# Substitutions in an antibody Fv directed at a Hyphomicrobiales integrase

The target was an integrase from Hyphomicrobiales, possibly a single domain of it: MNPEAIRQQLTLAERHIHSGEHRIARLHELASLLIFSGIGATDVMARLEQEERQQEMRKMDRGRLLAMLAWYERAEKDKPILV

The starting Fv comprised heavy (HC) and light (LC) chains, each numbered sequentially: VH: QVQLQQSGTELKKPGASVKISCKATGYSLTDGKTEWIKQRPGHGLEWIGEINPGLGLINYNENFKGKATFTANTSSNTVYMQLSSLTSEDSAVYYCARFILGKLKDYWGQGTLVTVSA VL: DIVMTQSQKFMSTSVGDRVSVTCKASQNVFNLVAWYQEKPGQSPKTLIYSATKRFSGVPDRFTGSASGTDFTLTITNVQSEDLAEYFCQQLSSLPPTFGGGTKLEIK

Predicted structure:
């Protein structure tokens, strides 16, 4: 995978992380209000736990892509300059 | 106007029991849950449990099973907590509390002081 | 049970200052944390739910924040009426346990 493809994948990863943050924030508020109301939050809590696991996976994928890009940038810096 | 009014101060001897009332005004106690909270000086707040008379649901903190018993009288819009086999560890202020979703706000009773001494 | 630790039992500040009350959960509580205020001679009331959201009528100088299992209640532009004890509570697991409290003094 070349550096330009990595940057495109990073852009997509950031969008997925951002969307995940919004879903998690909504689930946190919904769960809190259900608990305070005494309605029961079991299904919402299960969904929240699943979403948090998926978010951690998205962040790890971003981390992998950032590491690959850093490797390419080091490799470019170490290239000999031909006169 | 939402209000929770608790019964007054209780002075008890060890081994006795006490029943604290919490009367709701402005909302039906069957529309949600009422919680009970214990506060001892220097020990902060401790959740005792909750009762939802409309759903027939009661949850106790395990530390209070056998100690606390919740009941309700829906015609008088009142919930009760009975504490049995009182010891000095039961000396505390006890609160009832209720959250109302439409107001996005909680309401607490004024507290009931229970003092257990020989 | 989930332990909620408020490491500062007492804090002192002045009118107009910014102060932060901290709370740490012993495990993930999914940001299901509430903050309570108990003024002298008054019953407690909830300030914050879902770690960051204010209940109705709570001034915007009270803000909640979260980072992992670390939770913070921040009061900006402290007023004399903010003299109180502040408690955190987790709502993710029964029993919904409280922190030990932090007494805020205003000099």
């Amino acid at each position: 995978m070349n550096p330009e493809a990595i940057r495109q994948q990073l852009t997509l990863a950031e969008r997925h992380i951002h969307s995940g943050e919004h879903r998690i924030a909504r689930l946190h508020e919904l769960a809190s209000l259900l608990i305070f109301s005494g309605i029961g939050a079991t299904d919402v809590m299960a969904r929240l736990e699943q979403e948090e696991r998926q978010q951690e996976m998205r962040k790890m994928d971003r981390g992998r892509l950032l590491a690959m890009l850093a490797w390419y940038e080091r490799a470019e810096k170490d290239k000999p300059i031909l006169v | 106007q939402v209000q929770l009014q608790q019964s007054g101060t209780e002075l008890k001897k060890p081994g006795a029991s006490v029943k604290i009332s919490c009367k709701a005004t402005g909302y039906s106690l069957t529309d949600g849950k009422t919680e009970w909270i214990k506060q001892r000086p220097g020990h902060g707040l401790e959740w005792i449990g909750e009762i939802n008379p409309g759903l027939g649901l009661i949850n106790y903190n395990e530390n209070f099973k056998g100690k606390a018993t919740f009941t309700a009288n829906t015609s008088s819009n009142t919930v009760y907590m009975q504490l049995s086999s009182l010891t000095s560890e039961d000396s505390a202020v006890y609160y009832c509390a209720r959250f109302i979703l439409g107001k996005l706000k909680d309401y607490w009773g004024q507290g009931t002081l229970v003092t257990v001494s020989a | 049970d989930i332990v909620m630790t408020q490491s500062q039992k007492f804090m002192s500040t002045s009118v107009g200052d910014r102060v932060s009350v901290t709370c740490k959960a012993s495990q993930n509580v999914f940001n299901l944390v509430a903050w309570y205020q108990e003024k002298p001679g008054q019953s407690p009331k909830t300030l914050i739910y879902s770690a960051t959201k204010r209940f109705s009528g709570v001034p915007d100088r009270f803000t909640g924040s979260a980072s992992g299992t670390d939770f913070t209640l921040t009061i900006t532009n402290v007023q004399s009426e903010d003299l109180a004890e502040y408690f955190c509570q987790q709502l993710s697991s029964l029993p919904p346990t409280f922190g030990g409290g932090t007494k805020l003094e205003i000099k």

All structures and binding outcomes described here were predicted rather than measured.

## HC CDR3 and LC CDR1

The first candidate, HC F99M + LC N28R, altered residues whose contacts were unknown, as the starting Fv could not be placed reliably on the target. The pair was of interest because it impaired predicted binding. It also lacked a reliable placement, so contacts offered no explanation, and the starting design remained the parent.

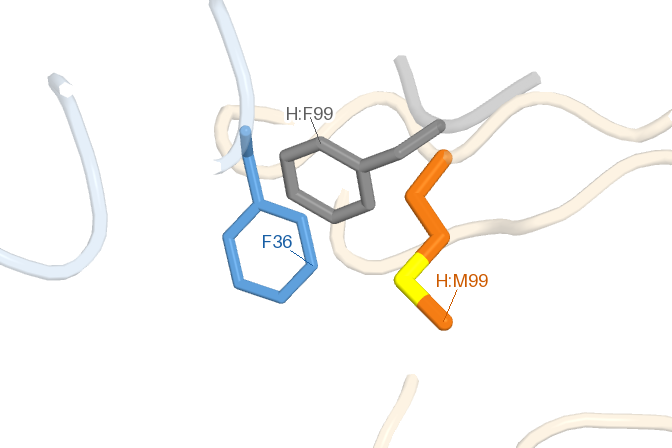
HC F99M near target F36, with the parent superposed on the candidate's pose, the old side chain gray, the new one orange and target residues blue. Only one of the repeated predictions is pictured each time, with dashes for its possible hydrogen bonds; the text counts only contacts that most of the models share.

HC I100D replaced a hydrophobic CDR3 residue, also without assignable contacts, with an acidic one. This candidate was predicted to lose affinity and was set aside. Its binding mode stayed unresolved, leaving the cause unclear.

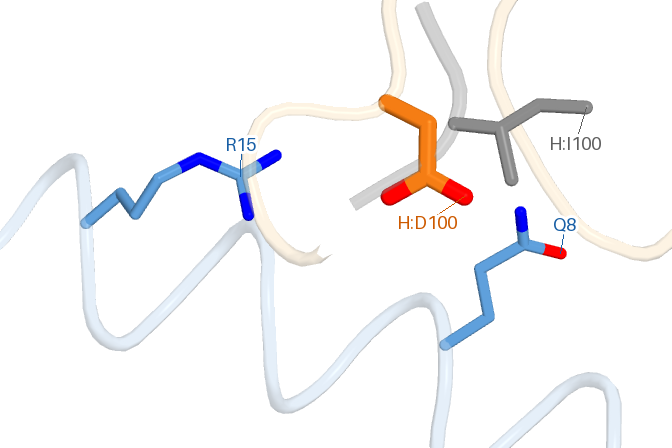
HC I100D with target Q8 and R15, the parent superposed on the candidate's pose.

LC F30Y+N31R changed adjacent CDR1 residues that likewise had no defined partners. Relative to the parent, computed affinity was higher, and this candidate became the new parent. In the now credible complex, LC Y30 lay against target H28, M45, L48 and E52 and hydrogen-bonded to E49, while LC R31 met target H28 through packing and a backbone hydrogen bond. The added hydroxyl and the longer arginine may both have helped, but their contributions could not be separated.

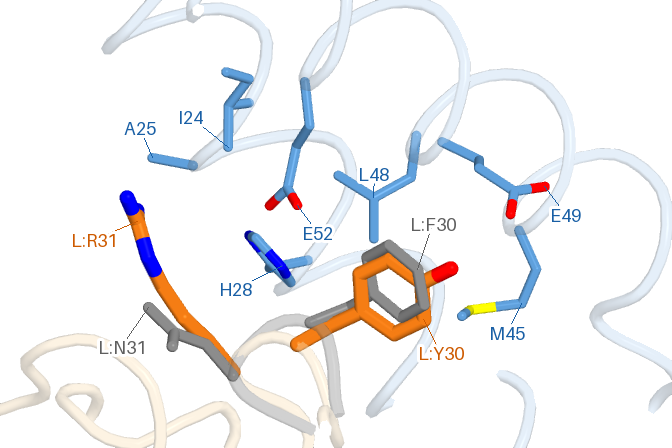
LC F30Y+N31R with target H28, M45, L48, E49 and E52.

## HC CDR2 and LC CDR1

HC L55F enlarged a CDR2 leucine that only grazed target G38. The change seemed to hurt modelled binding and was not kept. The phenylalanine found no lasting contact, although backbone hydrogen bonds appeared between LC Y30 and target H28 and between LC S50 and target S32. These shifts did not readily explain the loss.

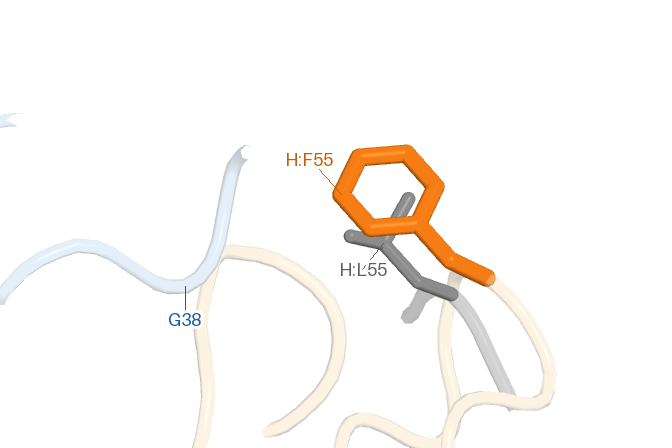
HC L55F beside target G38.

LC N28Y placed an aromatic ring where asparagine had made no persistent contact. Affinity was estimated to exceed that of the parent, and the substitution was carried forward. The tyrosine rested against target E52 and hydrogen-bonded to it, suggesting that a longer side chain with a terminal donor could reach a carboxylate that asparagine could not.

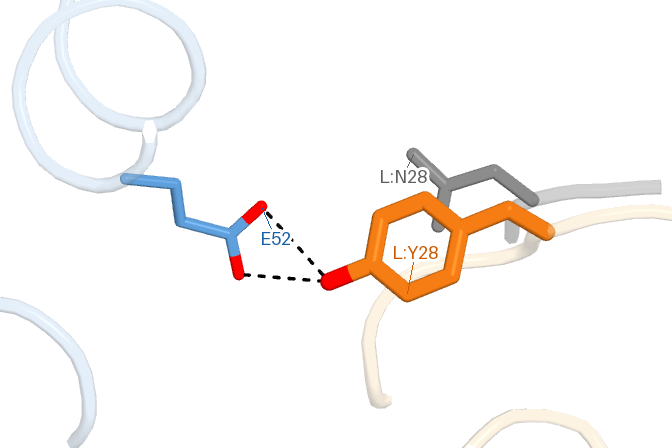
LC N28Y beside target E52.

LC Y30V+L32Q replaced the tyrosine lying against target M45, L48 and E52 and the leucine touching target A31, S32 and M45. The combination merited attention because it severely impaired predicted binding, and it was dropped. LC V30 retained only target M45 and L48, while LC Q32 hydrogen-bonded to the backbone of target H28 and S32 and touched A31, S32 and I35. Elsewhere, HC F99 lost target S37, LC Y28 lost its packing with target E52, and LC R31 lost its hydrogen bond to target H28. Reduced nonpolar cover around target M45 may have loosened the interface, though neither substitution could be blamed alone.

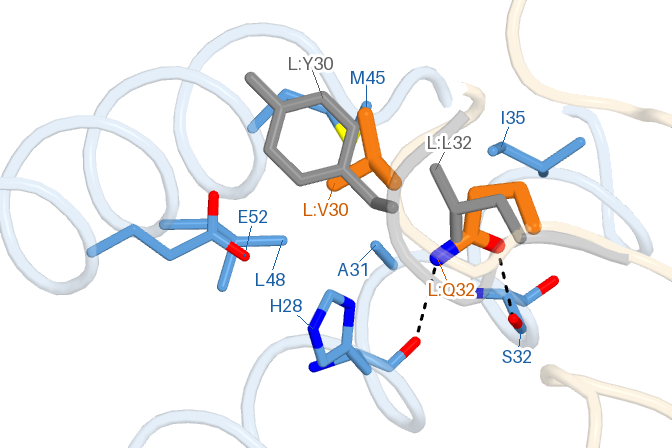
LC Y30V+L32Q with target H28, A31, S32, I35, M45, L48 and E52.

## The target helix from H28 to S37

HC F99V removed the ring that contacted target F36 and S37. The candidate was predicted to lose much of its affinity, so the parent stood. No dependable complex emerged, possibly because valine was too short to replace the aromatic contact with target F36.

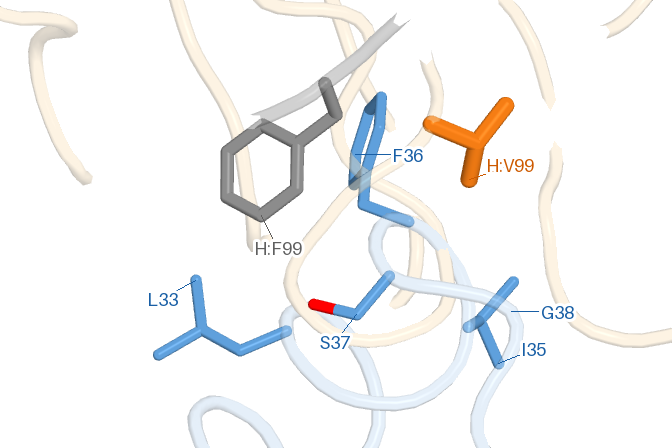
HC F99V superposed on the parent's pose, with target L33, I35, F36, S37 and G38.

HC L101I exchanged the leucine resting on target L33 for its isomer. Against the parent, computed affinity was lower, and leucine was retained. Isoleucine merely brushed target L33 and S37, which suggested that branching nearer the backbone spoiled the fit despite similar hydrophobicity.

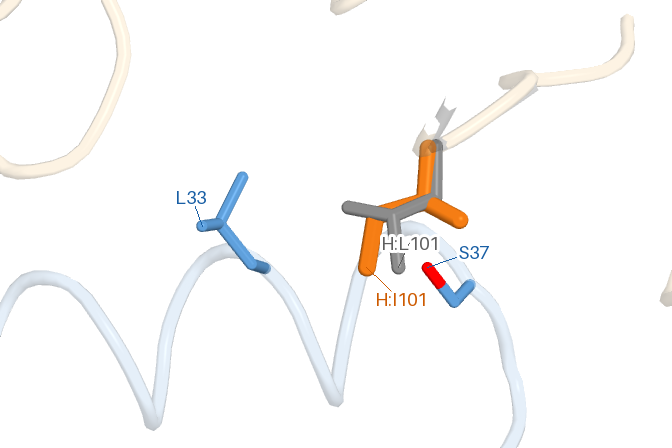
HC L101I with target L33 and S37.

LC R31S shortened the residue that engaged target H28 through packing and a backbone hydrogen bond. The change appeared to weaken predicted binding and was discarded. Serine preserved both interactions, and LC L32 gained contact with target I35, so the contacts did not account for the result. Arginine's length or charge may have contributed less directly.

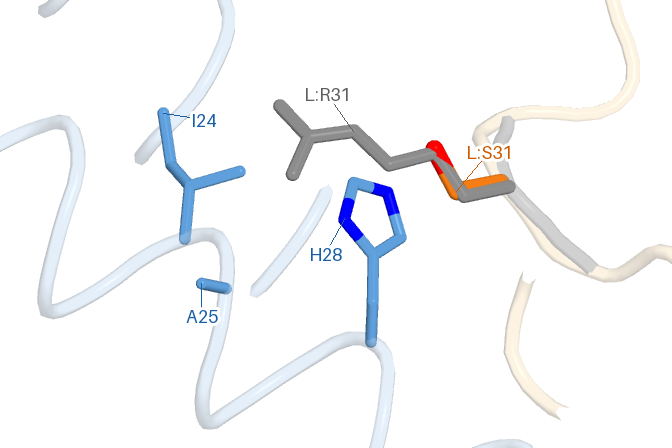
LC R31S with target I24, A25 and H28.

LC Y49Q+S50R altered a framework tyrosine, which hydrogen-bonded to target E29 and lay against E29 and L33, and a CDR2 serine, which hydrogen-bonded to the backbone of target H28 and E29. Affinity was estimated to fall far below that of the parent, which was kept. The candidate could not be positioned with confidence. Arginine may have crowded a site close to the helix backbone, but its effect was not isolated from the loss of the ring.

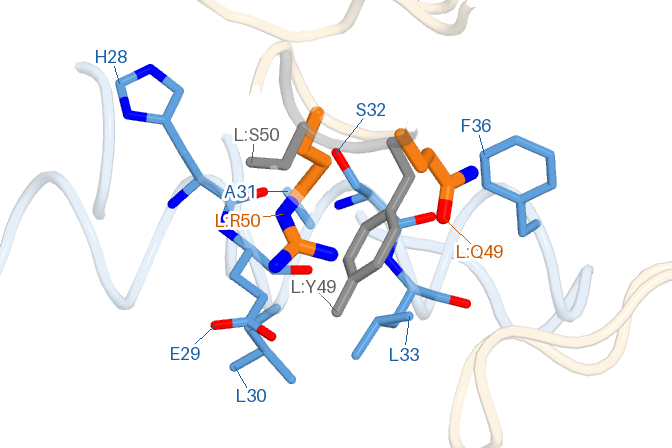
LC Y49Q+S50R superposed on the parent's pose, with target H28, E29, S32, L33 and F36.

HC L101H put an imidazole in place of the leucine touching target L33. It was notable for sharply impairing predicted binding and was not adopted. The model gave no trustworthy arrangement of the complex. Together with the isoleucine result, this implied a need for both the shape and the nonpolar character of leucine.

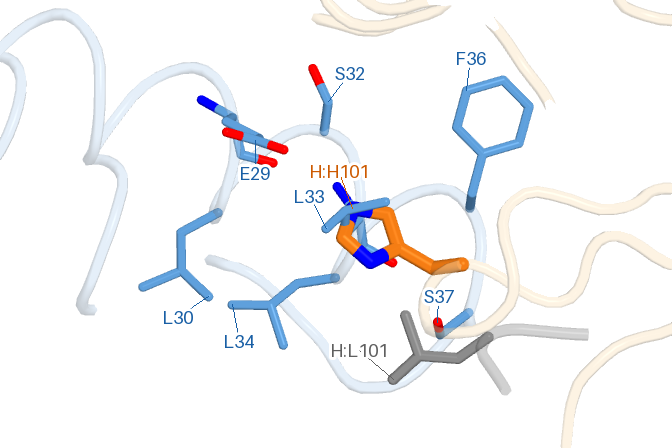
HC L101H superposed on the parent's pose, with target L33 and neighbours including E29, F36 and S37.

LC L32I rearranged the side chain that contacted target A31, S32 and M45. The candidate was expected to keep roughly the affinity of the parent and did not replace it. Isoleucine held on to target M45 and traded A31 and S32 for I35, so one aliphatic contact apparently compensated for those lost.

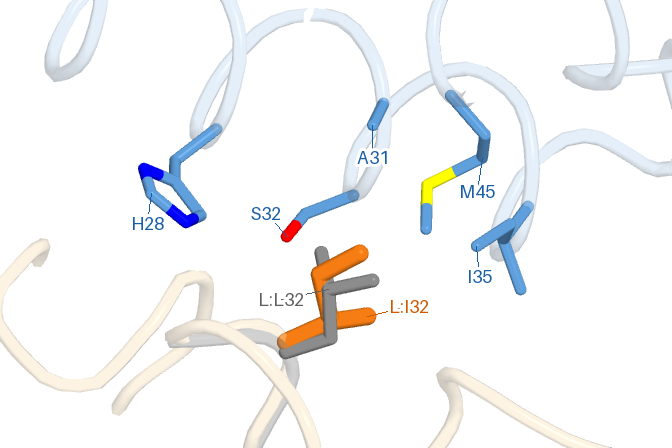
LC L32I with target H28, A31, S32, I35 and M45.

HC F99L substituted a large aliphatic group for the ring against target F36 and S37. Compared with the parent, computed affinity was far lower, and phenylalanine stayed. As with valine, no reliable binding mode was found, suggesting that hydrophobicity alone was insufficient here.

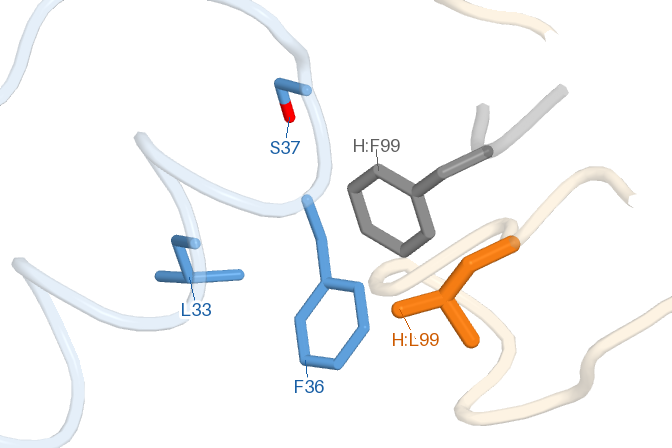
HC F99L with target L33, F36 and S37.

## LC CDR3 and the surrounding interface

LC L91Y changed a CDR3 leucine that sat against target I35 and F36. The substitution seemed to help modelled binding and entered the parent. Tyrosine kept those contacts and added packing and a hydrogen bond with target S32. Nearby, LC L32 shifted from target S32 to H28 and LC Y49 gained target S32, while HC F99 lost target S37 and LC A34 lost target F36. The phenol probably suited a patch where a hydroxyl adjoined hydrophobic side chains.

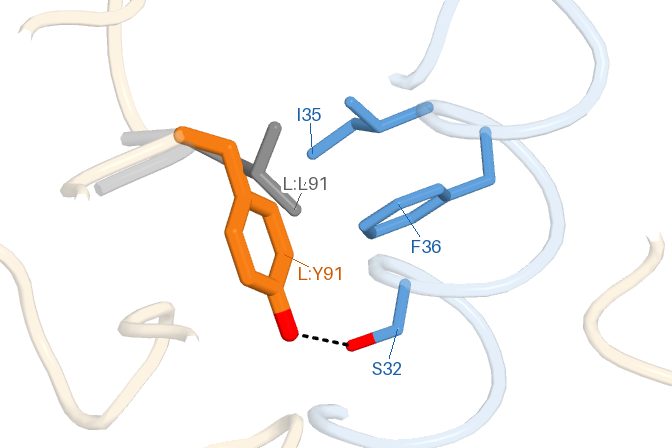
LC L91Y with target S32, I35 and F36.

LC Y30P replaced the tyrosine that now spanned target H28, M45, L48 and E52. Estimated affinity was far below that of the parent, and tyrosine was retained. Proline touched target M45 and L48 and had a backbone hydrogen bond with H28, but no longer packed against H28 or E52. Consistent with the earlier valine-containing candidate, this broad surface seemed to require a large ring, although proline may also have constrained the loop.

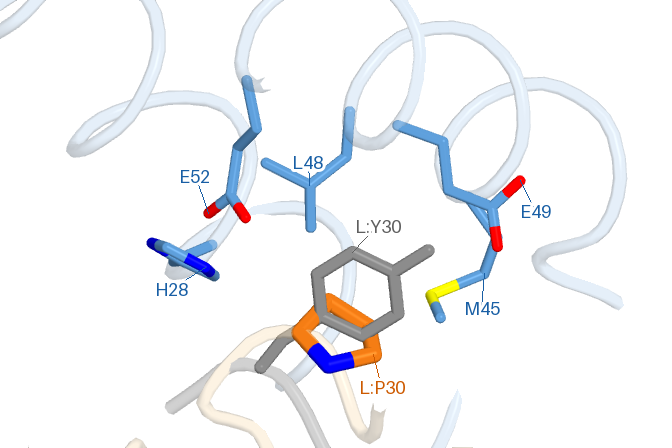
LC Y30P with target H28, M45, L48, E49 and E52.

LC Y49H exchanged the tyrosine that hydrogen-bonded to target E29 and lay against E29 and S32. It was informative in leaving predicted binding essentially unmoved, and the parent was unchanged. Histidine contacted target F36 instead, while LC S50 gained a hydrogen bond to target S32, plausibly offsetting the lost interactions.

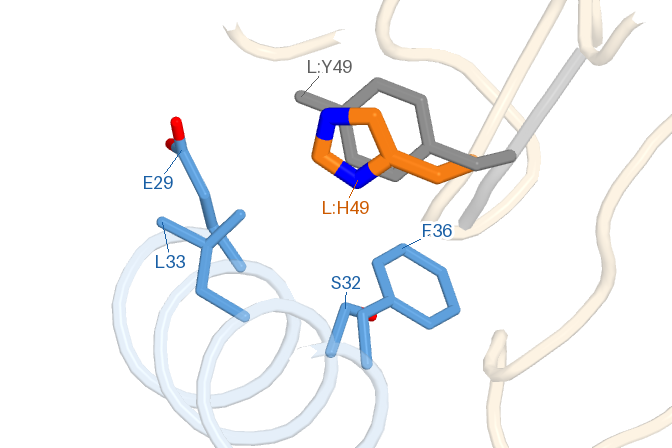
LC Y49H with target E29, S32, L33 and F36.

HC F99Y added a hydroxyl to the ring touching target F36. The candidate was predicted to lose a great deal of affinity and was rejected. Its position on the target became uncertain, perhaps because a snug nonpolar site could accommodate neither the extra length nor an unpaired polar group.

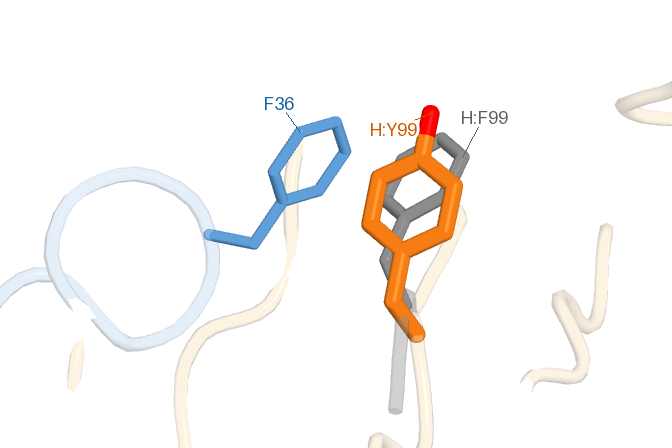
HC F99Y superposed on the parent's pose, beside target F36.

## The interface as a whole

The best design carried LC N28Y+F30Y+N31R+L91Y, had a confidently modelled interface and was predicted to bind far better than the starting Fv: VH: QVQLQQSGTELKKPGASVKISCKATGYSLTDGKTEWIKQRPGHGLEWIGEINPGLGLINYNENFKGKATFTANTSSNTVYMQLSSLTSEDSAVYYCARFILGKLKDYWGQGTLVTVSA VL: DIVMTQSQKFMSTSVGDRVSVTCKASQYVYRLVAWYQEKPGQSPKTLIYSATKRFSGVPDRFTGSASGTDFTLTITNVQSEDLAEYFCQQYSSLPPTFGGGTKLEIK

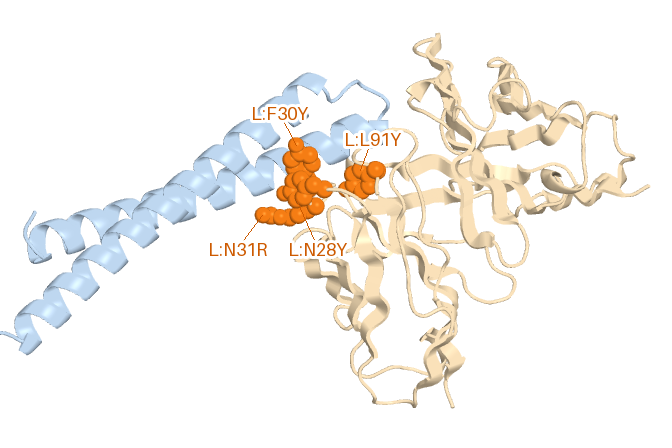
The final complex, with the target pale blue, the binder pale orange and side chains that differ from the start as orange spheres.

The predictions favored tyrosines where the target's helices mixed nonpolar and polar groups: LC Y28 at target E52, LC Y30 across target H28, M45, L48 and E52, and LC Y91 at target S32, I35 and F36. Arginine was preferred to serine at LC 31, beside target H28. LC 32 accepted leucine or isoleucine against target M45, and LC 49 accepted tyrosine or histidine.

On the heavy chain, the predictions favored phenylalanine at HC 99 against target F36 and leucine at HC 101 against target L33. HC K33, which hydrogen-bonded to the backbone of target I35 and touched F36 and G38, was never varied. The models argued against even the conservative replacements tried at HC 99 and 101, against small residues at LC 30 and phenylalanine at HC 55, and against the LC Y49Q+S50R combination.